Researcher: The target is a bacterial ATPase, or possibly one domain of it: MYDKVNWPERYDPMTSAIYALNDIDVKAPPEVVWKLLVDAENWSSYFPPEDQVKILGGELELALGTQYSRVTVGFPMSLRVTEHKPFNRLSWETFVDGDETGSSAYHGWVITPTDDGCHVLSEETQQGPFFLEELGRKNPGALYRYHQDWVERLARAAEAEAAPRPA

The starting binder is a nanobody: QVQLQESGGGLVQAGGSLRLSCAASGRTDNIVAFAWFRQTPGKEREFVAAIILGSGSTLYADSVKGRLTISRGNAKNTVSLQMNVLKPDDTAVYYCAALDIEDDRFFLYWGQGTQVTVSS

A model of the two together, with the target as the first chain:
Amino acid sequence: MYDKVNWPERYDPMTSAIYALNDIDVKAPPEVVWKLLVDAENWSSYFPPEDQVKILGGELELALGTQYSRVTVGFPMSLRVTEHKPFNRLSWETFVDGDETGSSAYHGWVITPTDDGCHVLSEETQQGPFFLEELGRKNPGALYRYHQDWVERLARAAEAEAAPRPA
Amino acid sequence: QVQLQESGGGLVQAGGSLRLSCAASGRTDNIVAFAWFRQTPGKEREFVAAIILGSGSTLYADSVKGRLTISRGNAKNTVSLQMNVLKPDDTAVYYCAALDIEDDRFFLYWGQGTQVTVSS
Repeated sequence: MYDKVNWPERYDPMTSAIYALNDIDVKAPPEVVWKLLVDAENWSSYFPPEDQVKILGGELELALGTQYSRVTVGFPMSLRVTEHKPFNRLSWETFVDGDETGSSAYHGWVITPTDDGCHVLSEETQQGPFFLEELGRKNPGALYRYHQDWVERLARAAEAEAAPRPA
Repeated sequence: QVQLQESGGGLVQAGGSLRLSCAASGRTDNIVAFAWFRQTPGKEREFVAAIILGSGSTLYADSVKGRLTISRGNAKNTVSLQMNVLKPDDTAVYYCAALDIEDDRFFLYWGQGTQVTVSS
């Protein structure tokens, strides 16, 4: 039984038309996975589709209330961290720069210790015409596939960091 | 596989205008959006504008809003960038990008770029 994201009411999966849940078991401590997640300006070192990540407040890593930007598959995004519980939970709200439809997304991560390392869960809901009309309706599995690649690359990067170094 | 070719770059005086064009060829049936980016030496590539083909919706960077206009071209799988009231700061290589979604996978294709130079 996995702990879930703490959803704000407006982003509840039960009432959102677009929802993806992804998870993976990671053979690395929660602390290693956490470090990779909050070091957002270096995500492209293991997950290139999240490009040009820039933390806007001069902070070195994501913290509660941090605003940051990125380019996701060619679209500029503005994000704000809404939950930050070290080694456990990281969530943010997403807006598309220049979009006037009022579309937004909520993305959360939950890290739970296991006997062999940790379990990583990623959940996202999306709302509004930008996401629903252009992506969700024509390509209903695209968000799930995108985030599965993300969680797999995060897991492999964390396991590589945690492995004993050869000679 | 999608190939993109930009055209229309060149040298122009400040306050002048240029129209860039980008044509997509190859397997273009699943392109969902076009975008323009620009890059000056020593800096990261900067988003300029995008158009979503299904809805016709457009997005613009704040730095170009009101001066640059992205639109569908006259030919199929063509996008244009009308650039008005150009400033020396608009000098850059302009890249066309196309977002393709096939079998629930995102593919982002890039053109070779076209130089725009705005002189004082």

Where do they meet?

Modeller: The site spans target strand and loop residues around Val71 to Pro76, a loop carrying Asp99 and Glu100, and a largely helical stretch from Pro129 to Tyr146. The nanobody approaches with CDR2, CDR3 and part of its framework. Numbering is sequential along each chain, not by an antibody scheme. Every structure and effect on binding here comes from computation, not experiment.

Researcher: The first candidate changes the binder's CDR3: arginine 105 to leucine and phenylalanine 106 to glycine. What happens?

Modeller: Predicted affinity falls sharply. Binder Arg105 originally rests against target Arg145, and Phe106 against target Val73, Ala142 and Tyr146. The mutant cannot be placed reliably. Losing the ring probably empties a hydrophobic contact, though the two mutations cannot be separated.

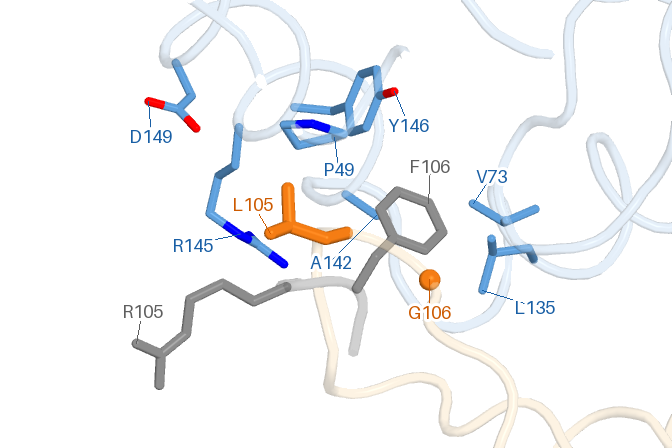
Binder phenylalanine 106 to glycine and arginine 105 to leucine near target Val73, Ala142, Arg145 and Tyr146, with old side chains gray, new ones orange and target residues blue. Each close-up shows one of several predicted models, with close polar atoms joined by dashes; some don't hold up in repeat predictions, and the text doesn't count them.

Researcher: What about leucine 108 to valine, also in CDR3?

Modeller: It is predicted to bind much worse. Leucine covers target Val73 and Gly74, while valine reaches only Val73. Both are hydrophobic, so reach and shape seem to matter.

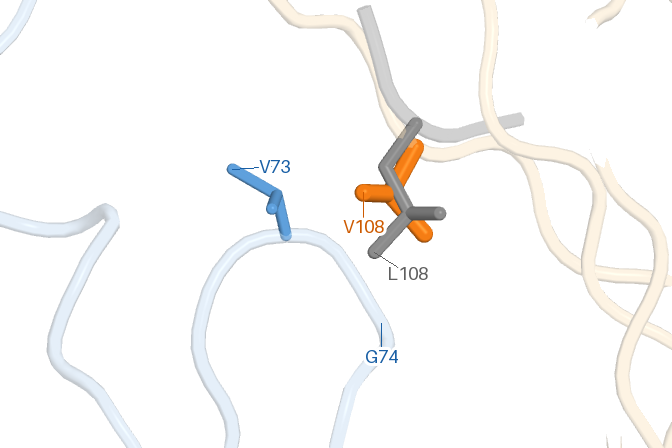
Binder leucine 108 to valine beside target Val73 and Gly74.

Researcher: And arginine 105 to glutamine alone?

Modeller: Predicted affinity is essentially unchanged. Glutamine gives up the contact with target Arg145. That contact pairs two positive side chains, so it may be worth little in this design.

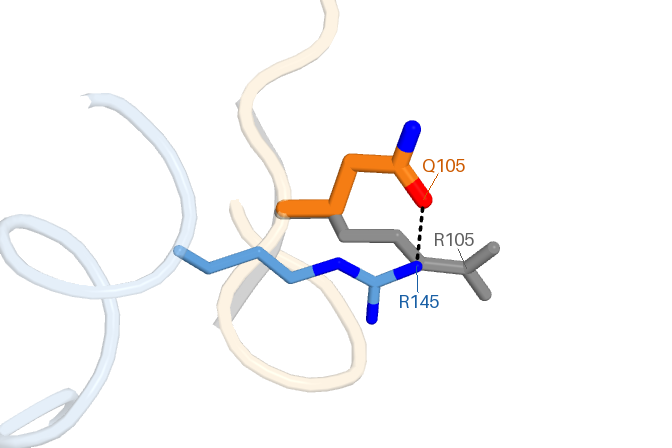
Binder arginine 105 to glutamine near target Arg145.

Researcher: How about isoleucine 52 to tyrosine in CDR2, with leucine 108 to arginine?

Modeller: The pair comes out far behind in the prediction. Binder Ile52 lies against target Phe75, Phe130 and Glu134, and Leu108 against target Val73 and Gly74. No dependable arrangement emerges afterwards. A hydroxyl or a charge could be costly to bury on these mostly nonpolar surfaces.

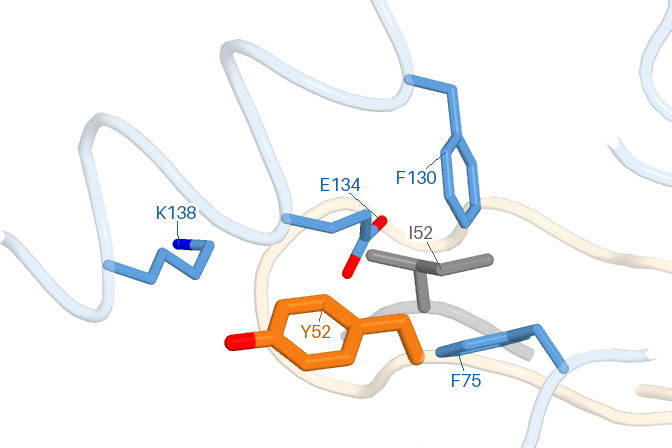
Binder isoleucine 52 to tyrosine near target Phe75, Phe130 and Glu134.

Researcher: Next is serine 57 to arginine in CDR2, with phenylalanine 106 to methionine.

Modeller: This is predicted to strengthen binding and becomes the current lead. Serine has no lasting contact, whereas arginine reaches target Thr101 and forms salt bridges with target Glu133 and Glu134. Flexible, nonpolar methionine keeps the ring's partners, target Val73, Ala142 and Tyr146. The new charge pairing is a plausible cause, but neither mutation appears alone.

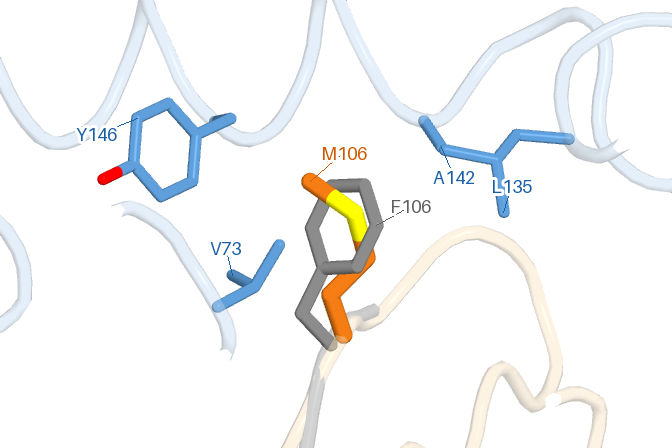
Binder phenylalanine 106 to methionine among target Val73, Leu135, Ala142 and Tyr146.

Researcher: From that lead, what about serine 55 to histidine and arginine 57 to tyrosine in CDR2, plus isoleucine 101 to leucine and arginine 105 to methionine in CDR3?

Modeller: Predicted affinity falls a long way. Histidine trades serine's hydrogen bond to target Glu134 for one to Arg137 and a contact with Glu133. Tyrosine touches target Thr101 and Pro129 but cannot replace the salt bridges. The CDR3 pair retain target Asn139 and Arg145, so I suspect the lost bonds to the glutamates.

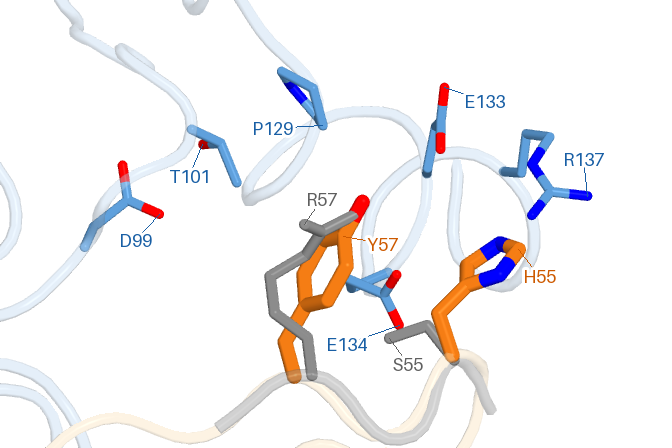
Binder arginine 57 to tyrosine and serine 55 to histidine near target Thr101, Pro129, Glu133, Glu134 and Arg137.

Researcher: And isoleucine 31 to leucine in CDR1, with arginine 105 to tyrosine?

Modeller: It comes out level in the prediction, so the lead stays. Neither side chain at binder position 31 engages the target. Tyrosine lies against target Arg145 without the like charge, and binder Asp104 gains a hydrogen bond to the backbone of target Ala142, yet no net benefit appears.

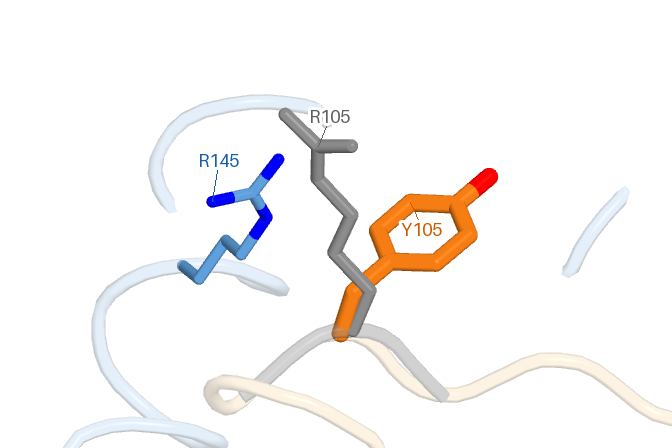
Binder arginine 105 to tyrosine beside target Arg145.

Researcher: What does glycine 54 to glutamate do in CDR2?

Modeller: Predicted affinity holds steady, and the mutation is not kept. Where glycine makes no contact, glutamate forms a salt bridge with target Lys138. However, binder framework Lys65 loses its bridge to target Glu100, and the two may cancel.

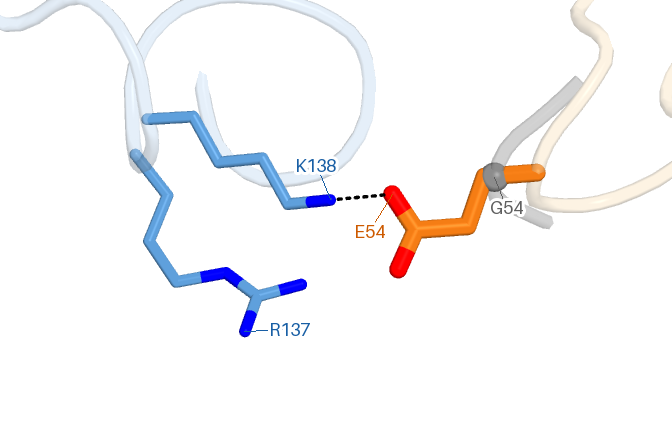
Binder glycine 54 to glutamate near target Arg137 and Lys138.

Researcher: Consider arginine 57 to lysine with three CDR3 mutations: isoleucine 101 to leucine, aspartate 103 to serine and leucine 108 to tryptophan.

Modeller: That is predicted to weaken binding greatly. In the lead, these positions respectively bridge the target's two glutamates, touch its Asn139, graze its Arg145 and cover its Val73 and Gly74. The mutant's placement is too uncertain to read. Tryptophan may be too bulky, and lysine may span two acids less well than arginine.

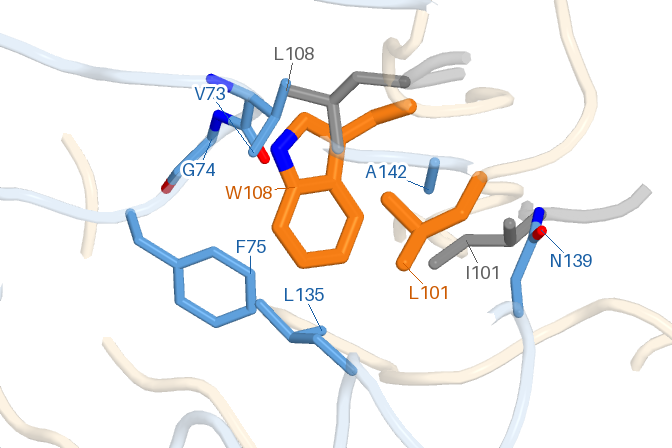
Binder leucine 108 to tryptophan and isoleucine 101 to leucine near target Val73, Gly74 and Asn139.

Researcher: What of serine 55 to methionine, arginine 57 to asparagine, aspartate 104 to tyrosine and arginine 105 to glutamate?

Modeller: Again predicted affinity falls steeply, and no trustworthy complex results. The CDR2 mutations remove the groups that bond to target Glu133 and Glu134, while CDR3 loses the aspartate that hydrogen-bonds to the backbone of target Gly141. Glutamate might complement target Arg145, but any such benefit is hidden.

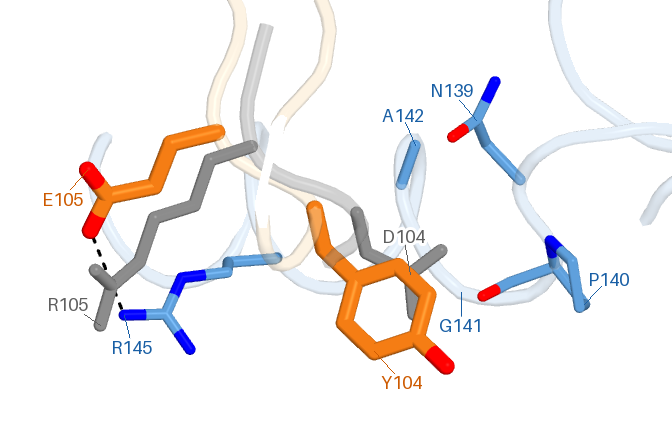
Binder aspartate 104 to tyrosine and arginine 105 to glutamate near target Gly141, Ala142 and Arg145.

Researcher: Another candidate combines valine 32 to asparagine in CDR1, isoleucine 52 to phenylalanine, aspartate 103 to glutamine and methionine 106 to tyrosine.

Modeller: Predicted affinity rises, making this the current lead. Valine only brushes target Leu135, while asparagine hydrogen-bonds to the backbone of target Glu134. Phenylalanine keeps isoleucine's partners and adds target Leu135, and tyrosine keeps methionine's. Binder Gln103 and Asp104 now make backbone hydrogen bonds to target Asn139, although binder Leu59 leaves target Phe75. Added polar bonds and fuller packing may both help, but the credit belongs to the set.

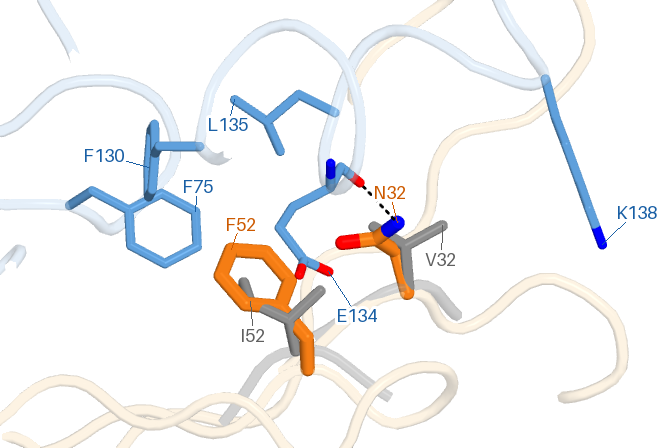
Binder isoleucine 52 to phenylalanine and valine 32 to asparagine near target Phe75, Phe130, Glu134 and Leu135.

Researcher: How does arginine 105 to tyrosine fare alone on this lead?

Modeller: It is predicted to bind far worse. Tyrosine leaves target Arg145 for Val73, Leu135 and Ala142. Binder Leu59 and Ile101 gain contacts, but binder Phe37, Ala50 and Phe52 lose target Val71, Phe75 and Leu135 respectively. Since the earlier lead tolerates this tyrosine, its effect seems to depend on its neighbours, perhaps including the new Tyr106.

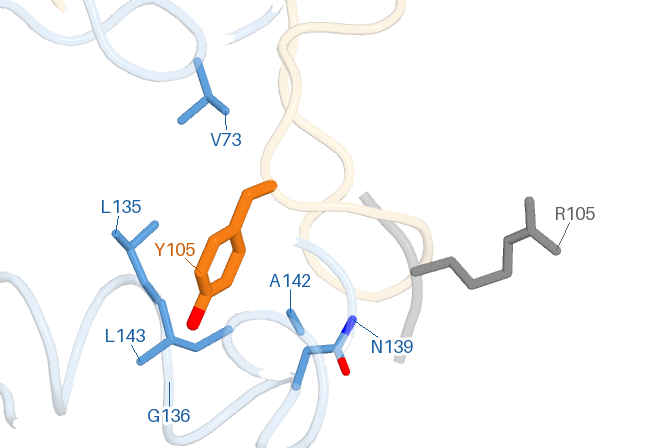
Binder arginine 105 to tyrosine near target Val73, Leu135 and Ala142, with the old binder laid onto the new pose.

Researcher: And arginine 105 to tyrosine together with isoleucine 31 to leucine, on this same lead?

Modeller: That also comes out far behind in the prediction. Binder Leu31 stays clear of the target, and Tyr105 now meets target Ala142 and Tyr146, both partners of binder Tyr106. Binder Ala50 and Phe52 lose the same contacts, and Ile101 swaps target Asn139 for Lys138. A mutation pair that is neutral in one design need not be in another.

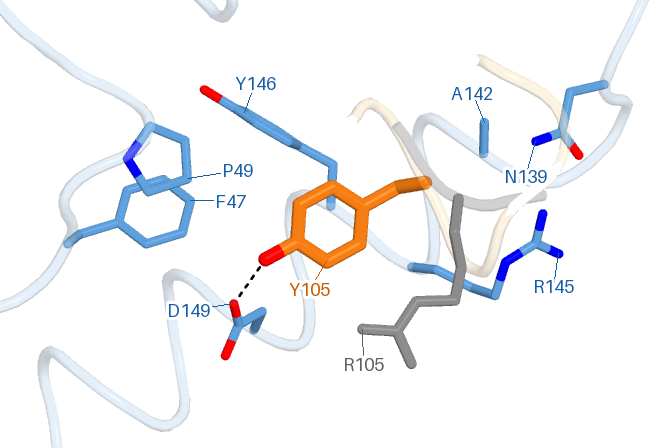
Binder arginine 105 to tyrosine near target Ala142, Arg145 and Tyr146.

Researcher: What about alanine 33 to serine in CDR1?

Modeller: This is predicted to bind better and becomes the current lead. Both side chains just graze target Phe75, and binder Phe52 loses its contact with target Leu135. The contacts do not explain the gain.

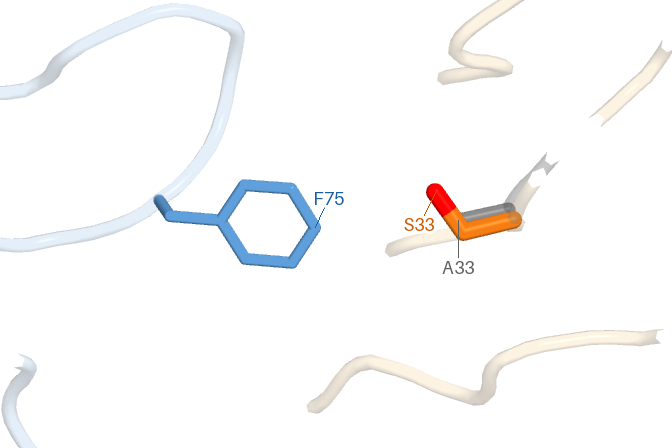
Binder alanine 33 to serine near target Phe75.

Researcher: From there, take serine 33 to threonine, leucine 59 to methionine in CDR2, arginine 105 to asparagine and tyrosine 106 to leucine.

Modeller: Predicted affinity falls heavily. Threonine still skims target Phe75, methionine keeps target Gly98 and Phe130 but loses Asp99, and asparagine finds no partner. Leucine holds target Val73 but not Ala142 or Tyr146. Binder Phe37, Arg45 and Ala50 also lose contacts, suggesting a broadly loosened fit.

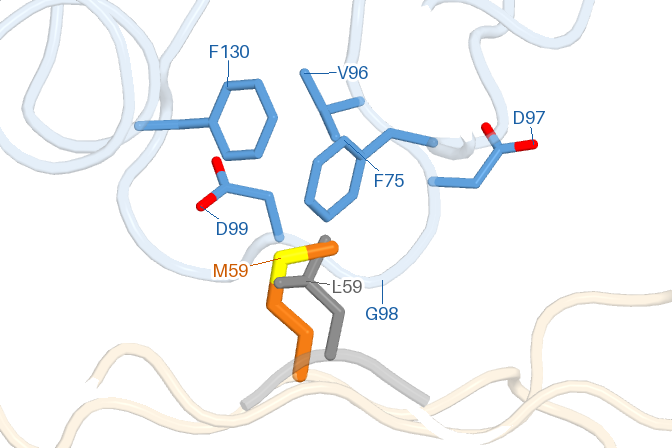
Binder leucine 59 to methionine near target Gly98, Asp99 and Phe130.

Researcher: And phenylalanine 52 to arginine, serine 55 to alanine, leucine 59 to isoleucine and tyrosine 106 to proline?

Modeller: These are predicted to weaken binding severely, leaving no credible placement. The set puts a charge where a ring meets target Phe75 and Phe130, deletes the hydroxyl bonded to target Glu134, reshapes the contact with target Gly98 and Asp99, and removes the ring against target Tyr146. Any of these could contribute.

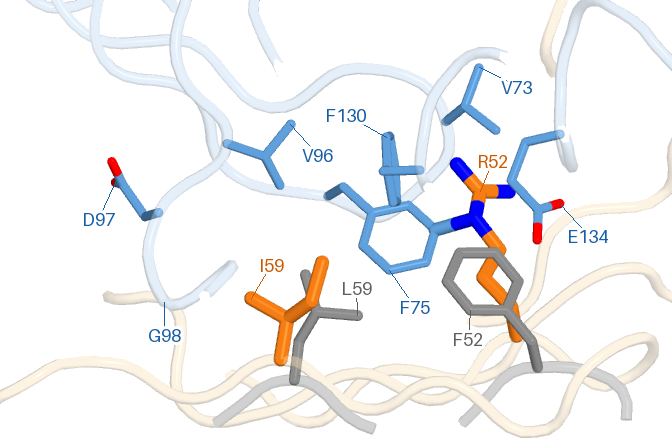
Binder leucine 59 to isoleucine and phenylalanine 52 to arginine near target Phe75, Gly98, Phe130 and Glu134.

Researcher: What happens with leucine 108 to glutamine?

Modeller: It comes out far behind in the prediction. Glutamine releases target Val73 and Gly74. Binder Phe37, Ala50 and Leu99 also lose hydrophobic contacts, despite gains at binder Leu59 and Ile101. Together with the valine result, this suggests the position needs both leucine's reach and its nonpolar character.

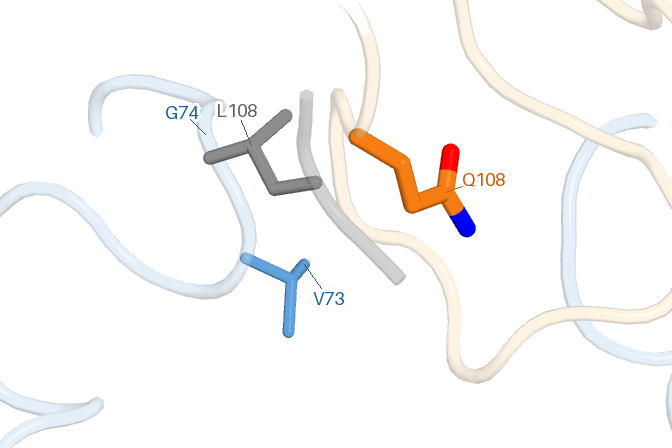
Binder leucine 108 to glutamine beside target Val73 and Gly74.

Researcher: Which design is best overall?

Modeller: The lead carrying Ser33, which has a confidently modelled interface and is predicted to bind far better than the start. It also retains Asn32, Phe52, Arg57, Gln103 and Tyr106: QVQLQESGGGLVQAGGSLRLSCAASGRTDNINSFAWFRQTPGKEREFVAAIFLGSGRTLYADSVKGRLTISRGNAKNTVSLQMNVLKPDDTAVYYCAALDIEQDRYFLYWGQGTQVTVSS

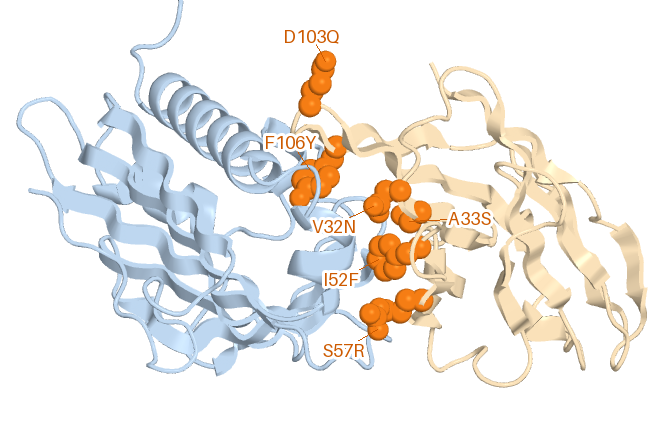
The final complex, with the target pale blue, the binder pale orange and side chains that differ from the start as orange spheres.

Researcher: So what does this target want from a binder?

Modeller: The predictions favor hydrophobic cover for target Val71 to Pro76, supplied by binder Phe37, Phe47, Ala50, Leu99 and Leu108. They favor a large nonpolar residue at binder 52 against target Phe75 and Phe130, and an aromatic ring or methionine at 106 spanning target Val73, Ala142 and Tyr146.

Around that core, the favored designs meet target Glu133 and Glu134 with binder Arg57, with Ser55 also bonding to Glu134. Binder Lys65 pairs with target Glu100, and binder residues 101, 103 and 104 hydrogen-bond to target Asn139, with Asp104 also reaching Gly141. Serine is preferred to alanine at binder 33, for reasons that remain unclear.

The clearest things to avoid are a shorter or polar residue at binder 108 and, in the later designs, tyrosine at 105. Stripping the CDR2 bonds to the glutamates or shrinking residue 106 also looks unfavorable, though that evidence comes only from combined mutations.